Student: The target is a Microbacteriaceae Fe-S oxidoreductase, with this sequence: MRLGVRWNSREVPHPSVPEPLHSAIHAQEAEHRDAEAWTLTWLEGRAHCRLDALVLVAEQPDGSVSVTSLVGDALSADDDDDDWLT

The starting nanobody, numbered sequentially along its chain, is: QVQLVESGGGSVQAGGSLRLSCAASGRFRSIDMMAWFRQAPGKERENVAVIEWIIGATYYAESVKGRFTISRDNAKNTVYLQMNSLKPEDTAVYYCAADVYYPGRVGPFEYFDYWGQGTQVTVSS

The predicted pose of the binder on its target:
Amino acid sequence: MRLGVRWNSREVPHPSVPEPLHSAIHAQEAEHRDAEAWTLTWLEGRAHCRLDALVLVAEQPDGSVSVTSLVGDALSADDDDDDWLT
Amino acid sequence: QVQLVESGGGSVQAGGSLRLSCAASGRFRSIDMMAWFRQAPGKERENVAVIEWIIGATYYAESVKGRFTISRDNAKNTVYLQMNSLKPEDTAVYYCAADVYYPGRVGPFEYFDYWGQGTQVTVSS
């Protein structure tokens, strides 16, 4: 089972990372200079690139690129149990 | 350097429910994924469910969709498997598996590196 791919922040993205995500990835690296690593996974056939626990750069169903802050989100949710029902 | 400890296994009648737990401990920066696998006697180990830790995305084997739910408790580094409407074919040793991040761990990951010892689930007809 292919789970994903991981690469160091501010290094060349892994070849499997879709080209449309590259500019957002680079912009987030500039915003998060202390970040360590990207993790690419696939959710419903679309690429999701997460930088540490800071930001998610993802393909949307319409082909656009979204950038979502993860700070104060699922990792910091007031009740961690809320995430277990998906 | 990572330990996974399963609990919650046991015997139950068909149609019953069980909840498995698996706690992760050891040296890692963060959990990336956790999963449940099972192995019945004479069969190969199969994936049951996977959870991507931070985003919360889940995957289920077709044979358990609608009956099993994977979830997590971030504060306890613990993954759960709620098993409802159990059938005799669910009888197996259930294993917890994890993929964790630590600095320098790059490249593709296709396999879970850390596995628990397993917990027996037995469903009587």

All structures here are computed, and each verdict on binding comes from scoring their interfaces, not from measurement.

In CDR1, the binder's D32 forms salt bridges with the target's R6 and R50. What does D32F do?

Tutor: It is predicted to impair binding, and no reliable pose emerges. Phenylalanine probably leaves both arginines without a polar partner. The starting design remains our template, the best so far.

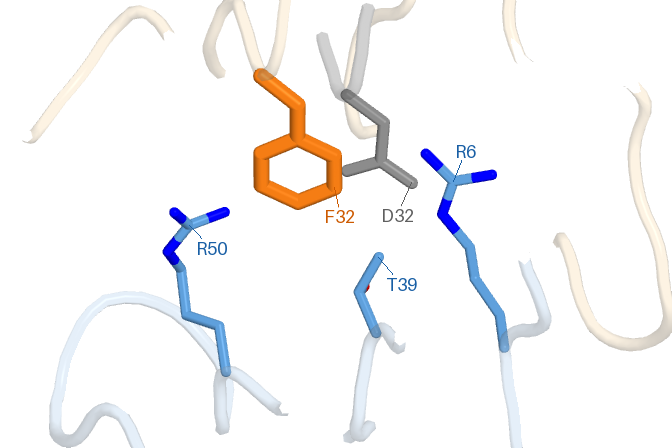
D32F is shown near target R6, T39 and R50, with the old side chain gray, the new one orange and target residues blue. Each close-up shows one of several predicted models, with close polar atoms joined by dashes; the text goes by what most predictions agree on, which may be fewer bonds.

Student: And R29Y, in the same loop? R29 pairs with the target's E36.

Tutor: That is predicted to be neutral, so the template stays. Tyrosine finds no lasting partner, while the binder's Y111 and F112 reach target M1. The salt bridge seems dispensable, or new contacts offset its loss.

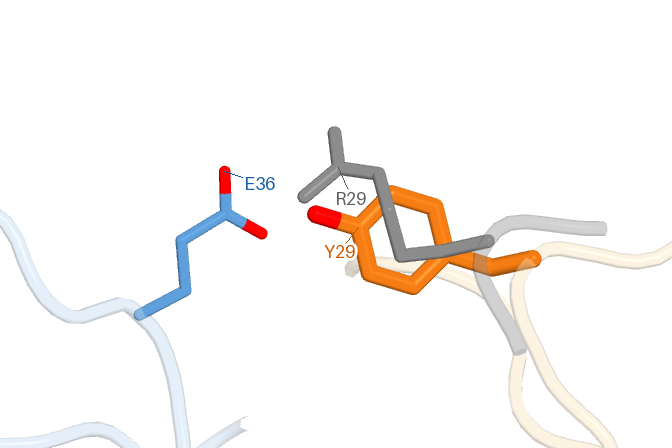
R29Y is shown with target E36.

Student: What about V50I+F112L? V50 in CDR2 has no stable contact, and F112 in CDR3 rests on target L3.

Tutor: The candidate comes out level and is not kept. I50 reaches target M1, while L112 loses hold of L3, perhaps an even trade.

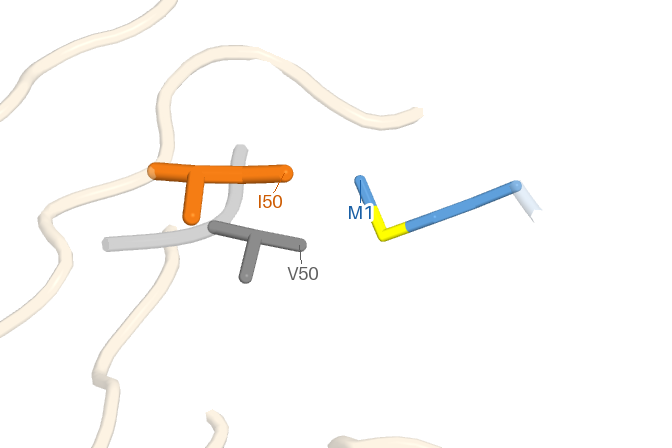
V50I is shown with target M1.

Student: Then E52D+G107R? E52 in CDR2 grazes target T41 and R50, and G107 in CDR3 makes a backbone hydrogen bond with target R6.

Tutor: Predicted affinity hardly changes, and the template stands. The pose moves, with D52 forming a salt bridge to R50 and R107 only brushing R6. Gain and loss may cancel.

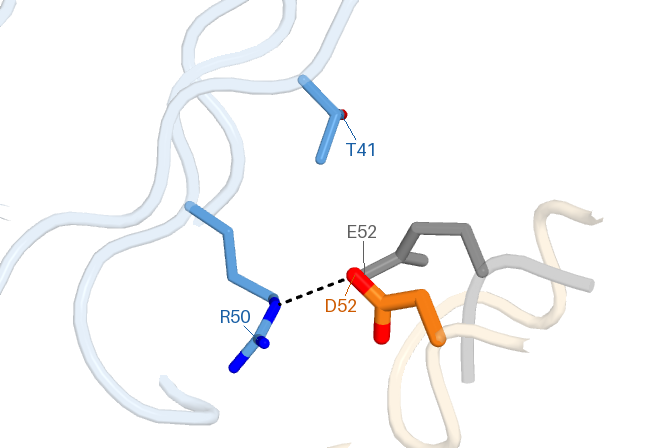
E52D is shown with target T41 and R50.

Student: Y101 in CDR3 lies against target R6 and A37 and hydrogen-bonds to E36. How does Y101R fare?

Tutor: It is inferior by the score, with no dependable pose, and is dropped. Arginine could pair with E36, but it removes the ring and likely puts positive charge beside R6.

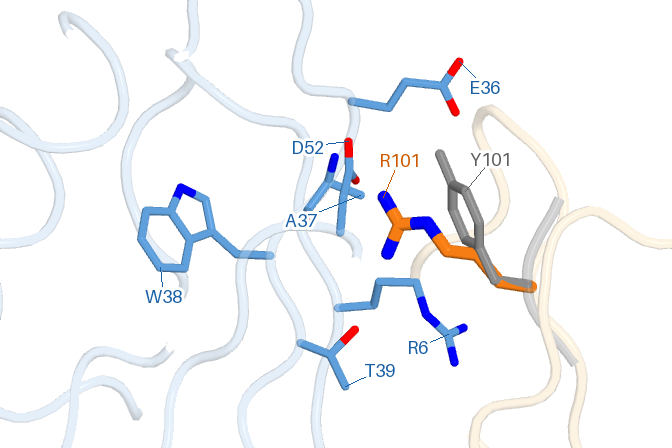
Y101R, laid onto the template's pose, is shown near target R6, E36 and A37.

Student: F109 in CDR3 bonds backbone to backbone with target L3 and G4, and contacts the stretch from L3 to R6, plus T39. What happens with F109W?

Tutor: The prediction shows a tie, so F109 stays. Tryptophan keeps the same contacts, suggesting the larger ring fits but adds nothing.

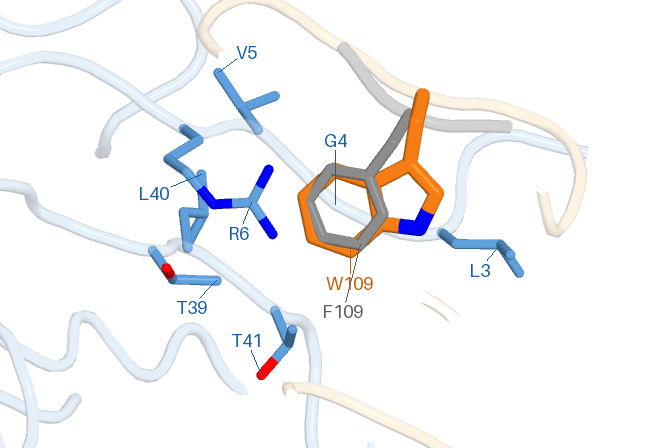
F109W is shown with target L3 through R6 and T39.

Student: And F112Y, at the ring that touches target L3?

Tutor: It is predicted to be neutral and is not adopted. Like leucine, tyrosine loses steady contact with L3, so that contact probably contributes little.

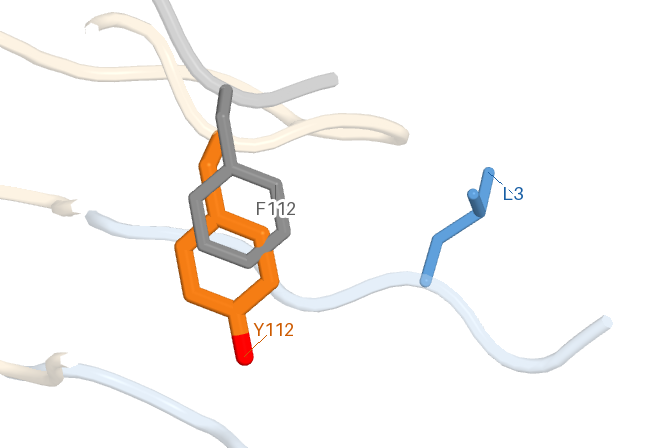
F112Y is shown with target L3.

Student: What of F109P, where phenylalanine has those backbone bonds to target L3 and G4?

Tutor: Predicted affinity decreases, the pose becomes uncertain, and we keep the template. Proline has no backbone NH to donate and restricts the chain, which plausibly breaks the pairing.

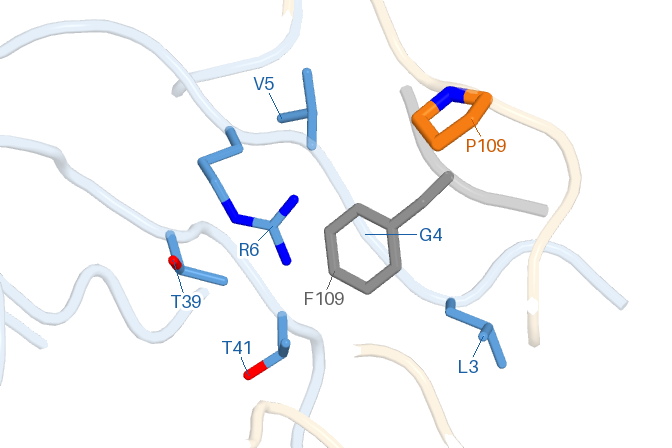
F109P, laid onto the template's pose, is shown near target L3 through R6 and T39.

Student: How about D32N, at the aspartate bridging target R6 and R50?

Tutor: It scores about the same, leaving the template unchanged. In a shifted pose, N32 hydrogen-bonds to R50. Together with D32F, this suggests that polarity matters here more than a full charge.

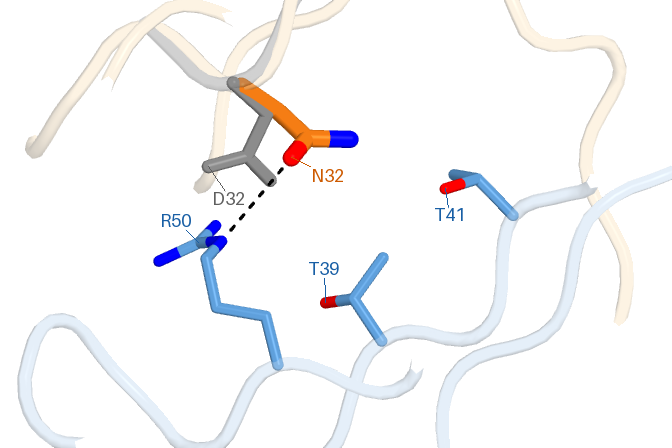
D32N is shown near target T39, T41 and R50, with the old binder laid onto the new pose.

Student: And T58S+V106Q? T58 in CDR2 has no regular partner, while V106 in CDR3 sits against target R6 and W7.

Tutor: The pair is predicted to be neutral and is set aside. S58 remains unengaged. Q106 touches W7 and N8 and hydrogen-bonds to N8 and the backbone of W7, apparently making up for valine's packing.

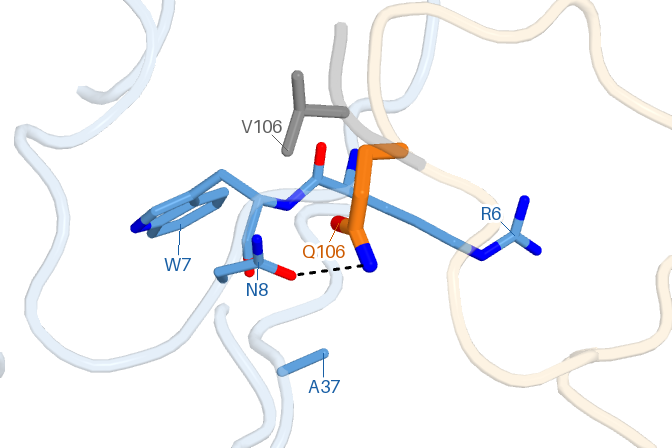
V106Q is shown with target R6, W7 and N8.

Student: What does F109I do, replacing the ring that spans target L3 to R6 and T39?

Tutor: It is predicted to improve binding and becomes the template. Isoleucine keeps both backbone bonds and the contacts from L3 to R6, but leaves T39. The pose shifts, bringing binder N47 onto target M1 and binder E52 onto target T41. An aliphatic chain may let the loop settle better than either aromatic ring does.

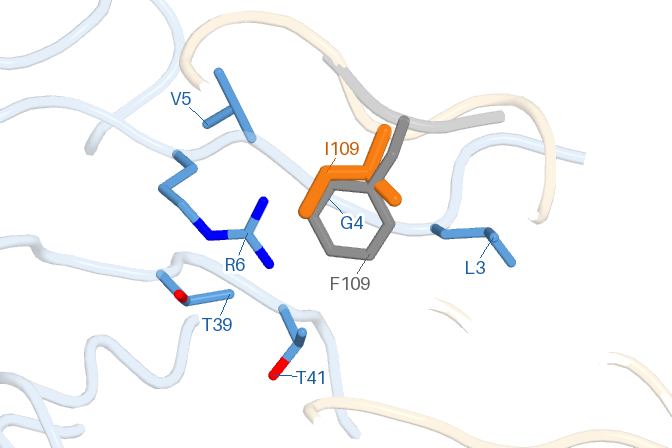
F109I is shown with target L3 through R6 and T39.

Student: M33 in CDR1 now leans on target L3. What about M33F?

Tutor: This candidate comes out ahead in the prediction and is carried forward. F33 covers L3, T39 and T41, and binder E52 trades its T41 contact for a salt bridge with target R50. The broad ring probably fills space over the threonines, including the one position 109 has left.

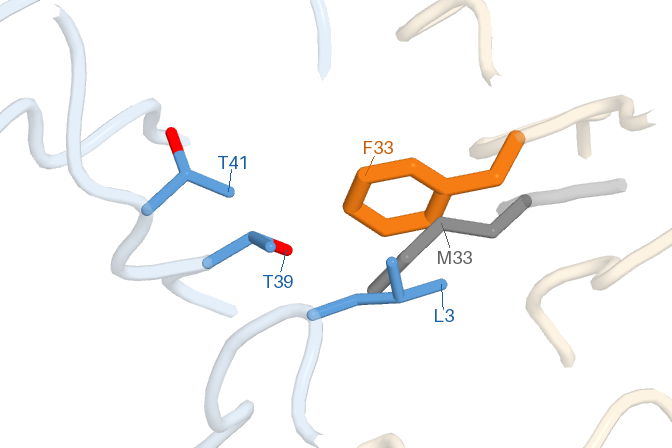
M33F is shown with target L3, T39 and T41.

Student: G26 in CDR1 makes no consistent contact with the target. And G26D?

Tutor: It is predicted to be strongly deleterious, so G26 stays. Aspartate finds no partner either, but binder R29 loses target E36 and binder F33 loses target L3. The effect looks indirect: glycine may allow a loop shape that aspartate disfavors.

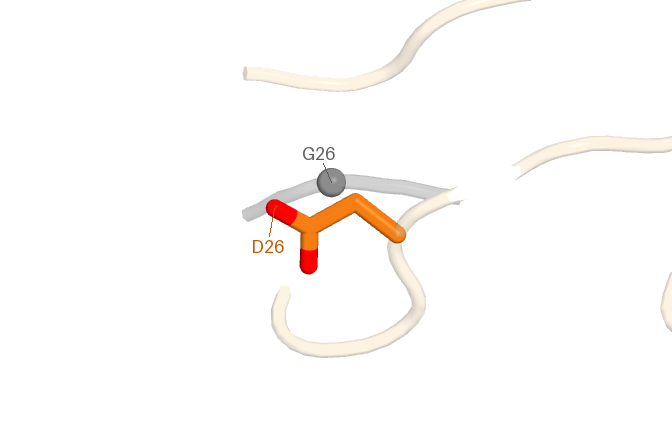
G26D is shown, with no target residue near enough to draw.

Student: What happens with V106G, where valine lies against target R6 and W7?

Tutor: Predicted affinity decreases sharply, and the mutation is discarded. Glycine scarcely reaches either residue. Since glutamine is tolerated in the earlier pair, the need seems to be a side chain that covers this surface, and glycine may also loosen the loop.

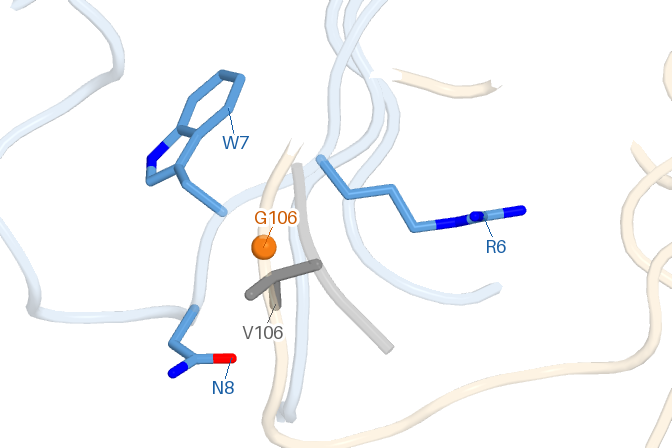
V106G is shown with target R6, W7 and N8.

Student: And A57I+Y102V? A57 in CDR2 touches target L43, while Y102 in CDR3 has no persistent contact.

Tutor: The pair is superior by the score and becomes the template. I57 reaches both L43 and H48, V102 stays unengaged, and binder E110 loses a salt bridge to target R2. The wider hydrophobic contact is a plausible cause, but neither mutation is tested alone.

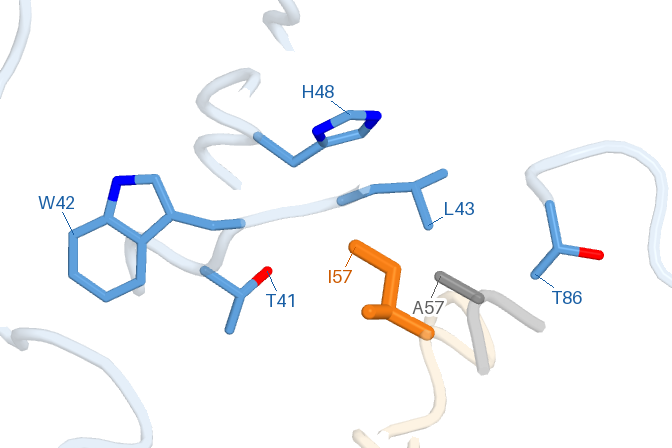
A57I is shown with target L43 and H48.

Student: What about I57A+I109F? I57 contacts target L43 and H48, and I109 runs along target L3 to R6.

Tutor: That comes out far behind in the prediction, so both isoleucines stay. A57 loses H48, while F109 regains T39, where it might now compete with binder F33. The result fits the earlier gains, though it cannot apportion the loss between the two mutations.

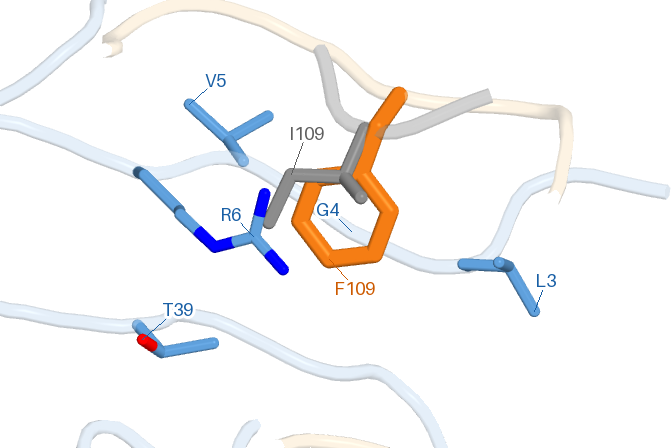
I109F is shown with target L3 through R6 and T39.

Student: How does G107E fare, at the glycine whose backbone bonds to target R6?

Tutor: It is predicted to impair binding severely and is rejected. The backbone bond survives, so the contacts do not explain this. Arginine is tolerated here alongside E52D in an earlier template, so we cannot say that only glycine fits.

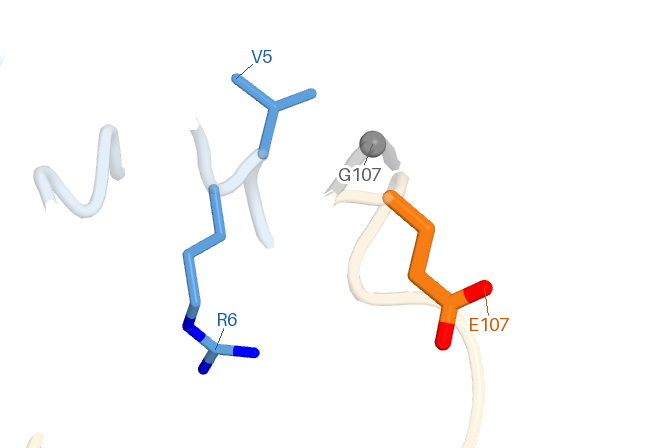
G107E is shown with target V5 and R6.

Student: And F33T, at the ring covering target L3, T39 and T41?

Tutor: Predicted affinity decreases steeply, with no trustworthy pose, so F33 is retained. Threonine is probably too short and polar for a patch that methionine reaches and phenylalanine covers more fully.

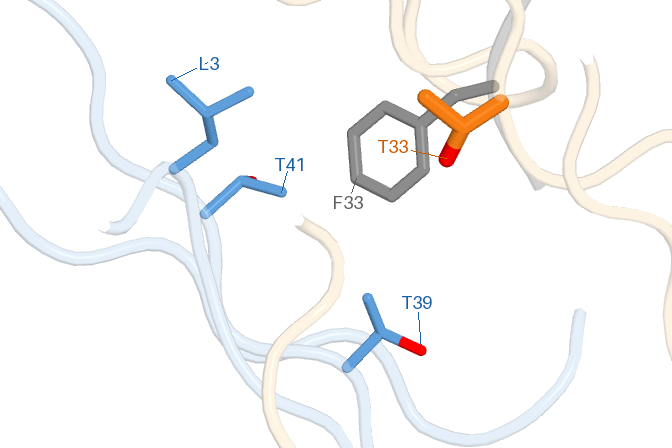
F33T is shown with target L3, T39 and T41.

Student: What does I109M do? I109 has backbone bonds to target L3 and G4 and lies along L3 to R6.

Tutor: It is predicted to be beneficial and becomes the template. Methionine keeps both bonds and nestles against G4, V5 and R6, though no longer L3. Binder E110 regains its salt bridge with target R2, while binder D99 loses its bridge to target R6 and binder F33 leaves T39. Binder R105 is also no longer close to the similarly charged R6. A flexible, unbranched chain may ease the loop's fit, but the contact changes are mixed.

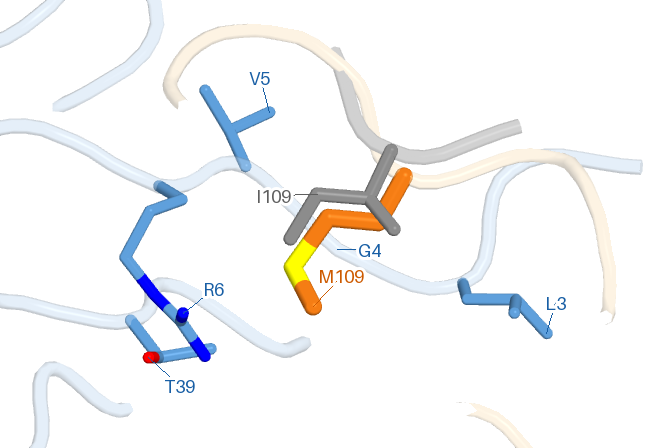
I109M is shown with target L3 through R6 and T39.

Student: Which design is best overall?

Tutor: That one, carrying M33F+A57I+Y102V+F109M relative to the start. It is far superior by the score, and its interface is predicted with confidence. Its sequence is: QVQLVESGGGSVQAGGSLRLSCAASGRFRSIDFMAWFRQAPGKERENVAVIEWIIGITYYAESVKGRFTISRDNAKNTVYLQMNSLKPEDTAVYYCAADVYVPGRVGPMEYFDYWGQGTQVTVSS

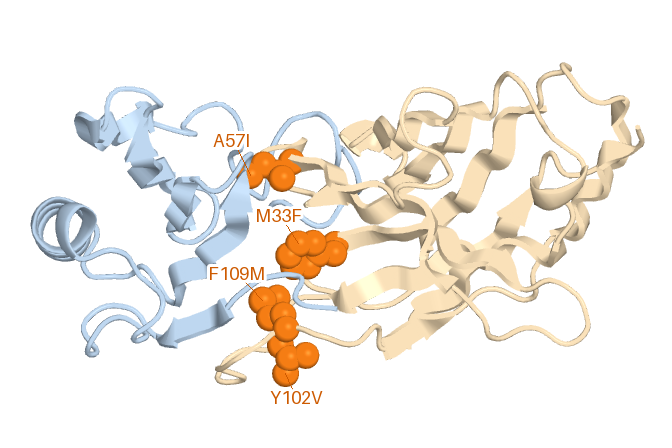
The final complex is shown with the target pale blue, the binder pale orange and side chains that differ from the start as orange spheres.

Student: So what does this target want from a binder?

Tutor: The predictions favor a CDR3 that pairs backbone to backbone with target L3, G4 and R6, through binder positions 109 and 107. Position 109 does best with an aliphatic chain, methionine ahead of isoleucine, and both ahead of the aromatic rings. Position 106 needs a side chain against target W7, and tyrosine suits 101, beside target R6 and E36.

In CDR1, they favor an aromatic ring at 33 over target L3 and T41, and aspartate or asparagine at 32 facing target R50. In CDR2, isoleucine at 57 appears to suit target L43 and H48, though its gain comes together with Y102V. Binder positions 29 and 112 seem more forgiving.

They disfavor proline at 109, glycine at 106, arginine at 101, phenylalanine at 32 and threonine at 33. They also argue against D26 and E107 in place of the binder's glycines, even though neither removes a direct contact at its own position.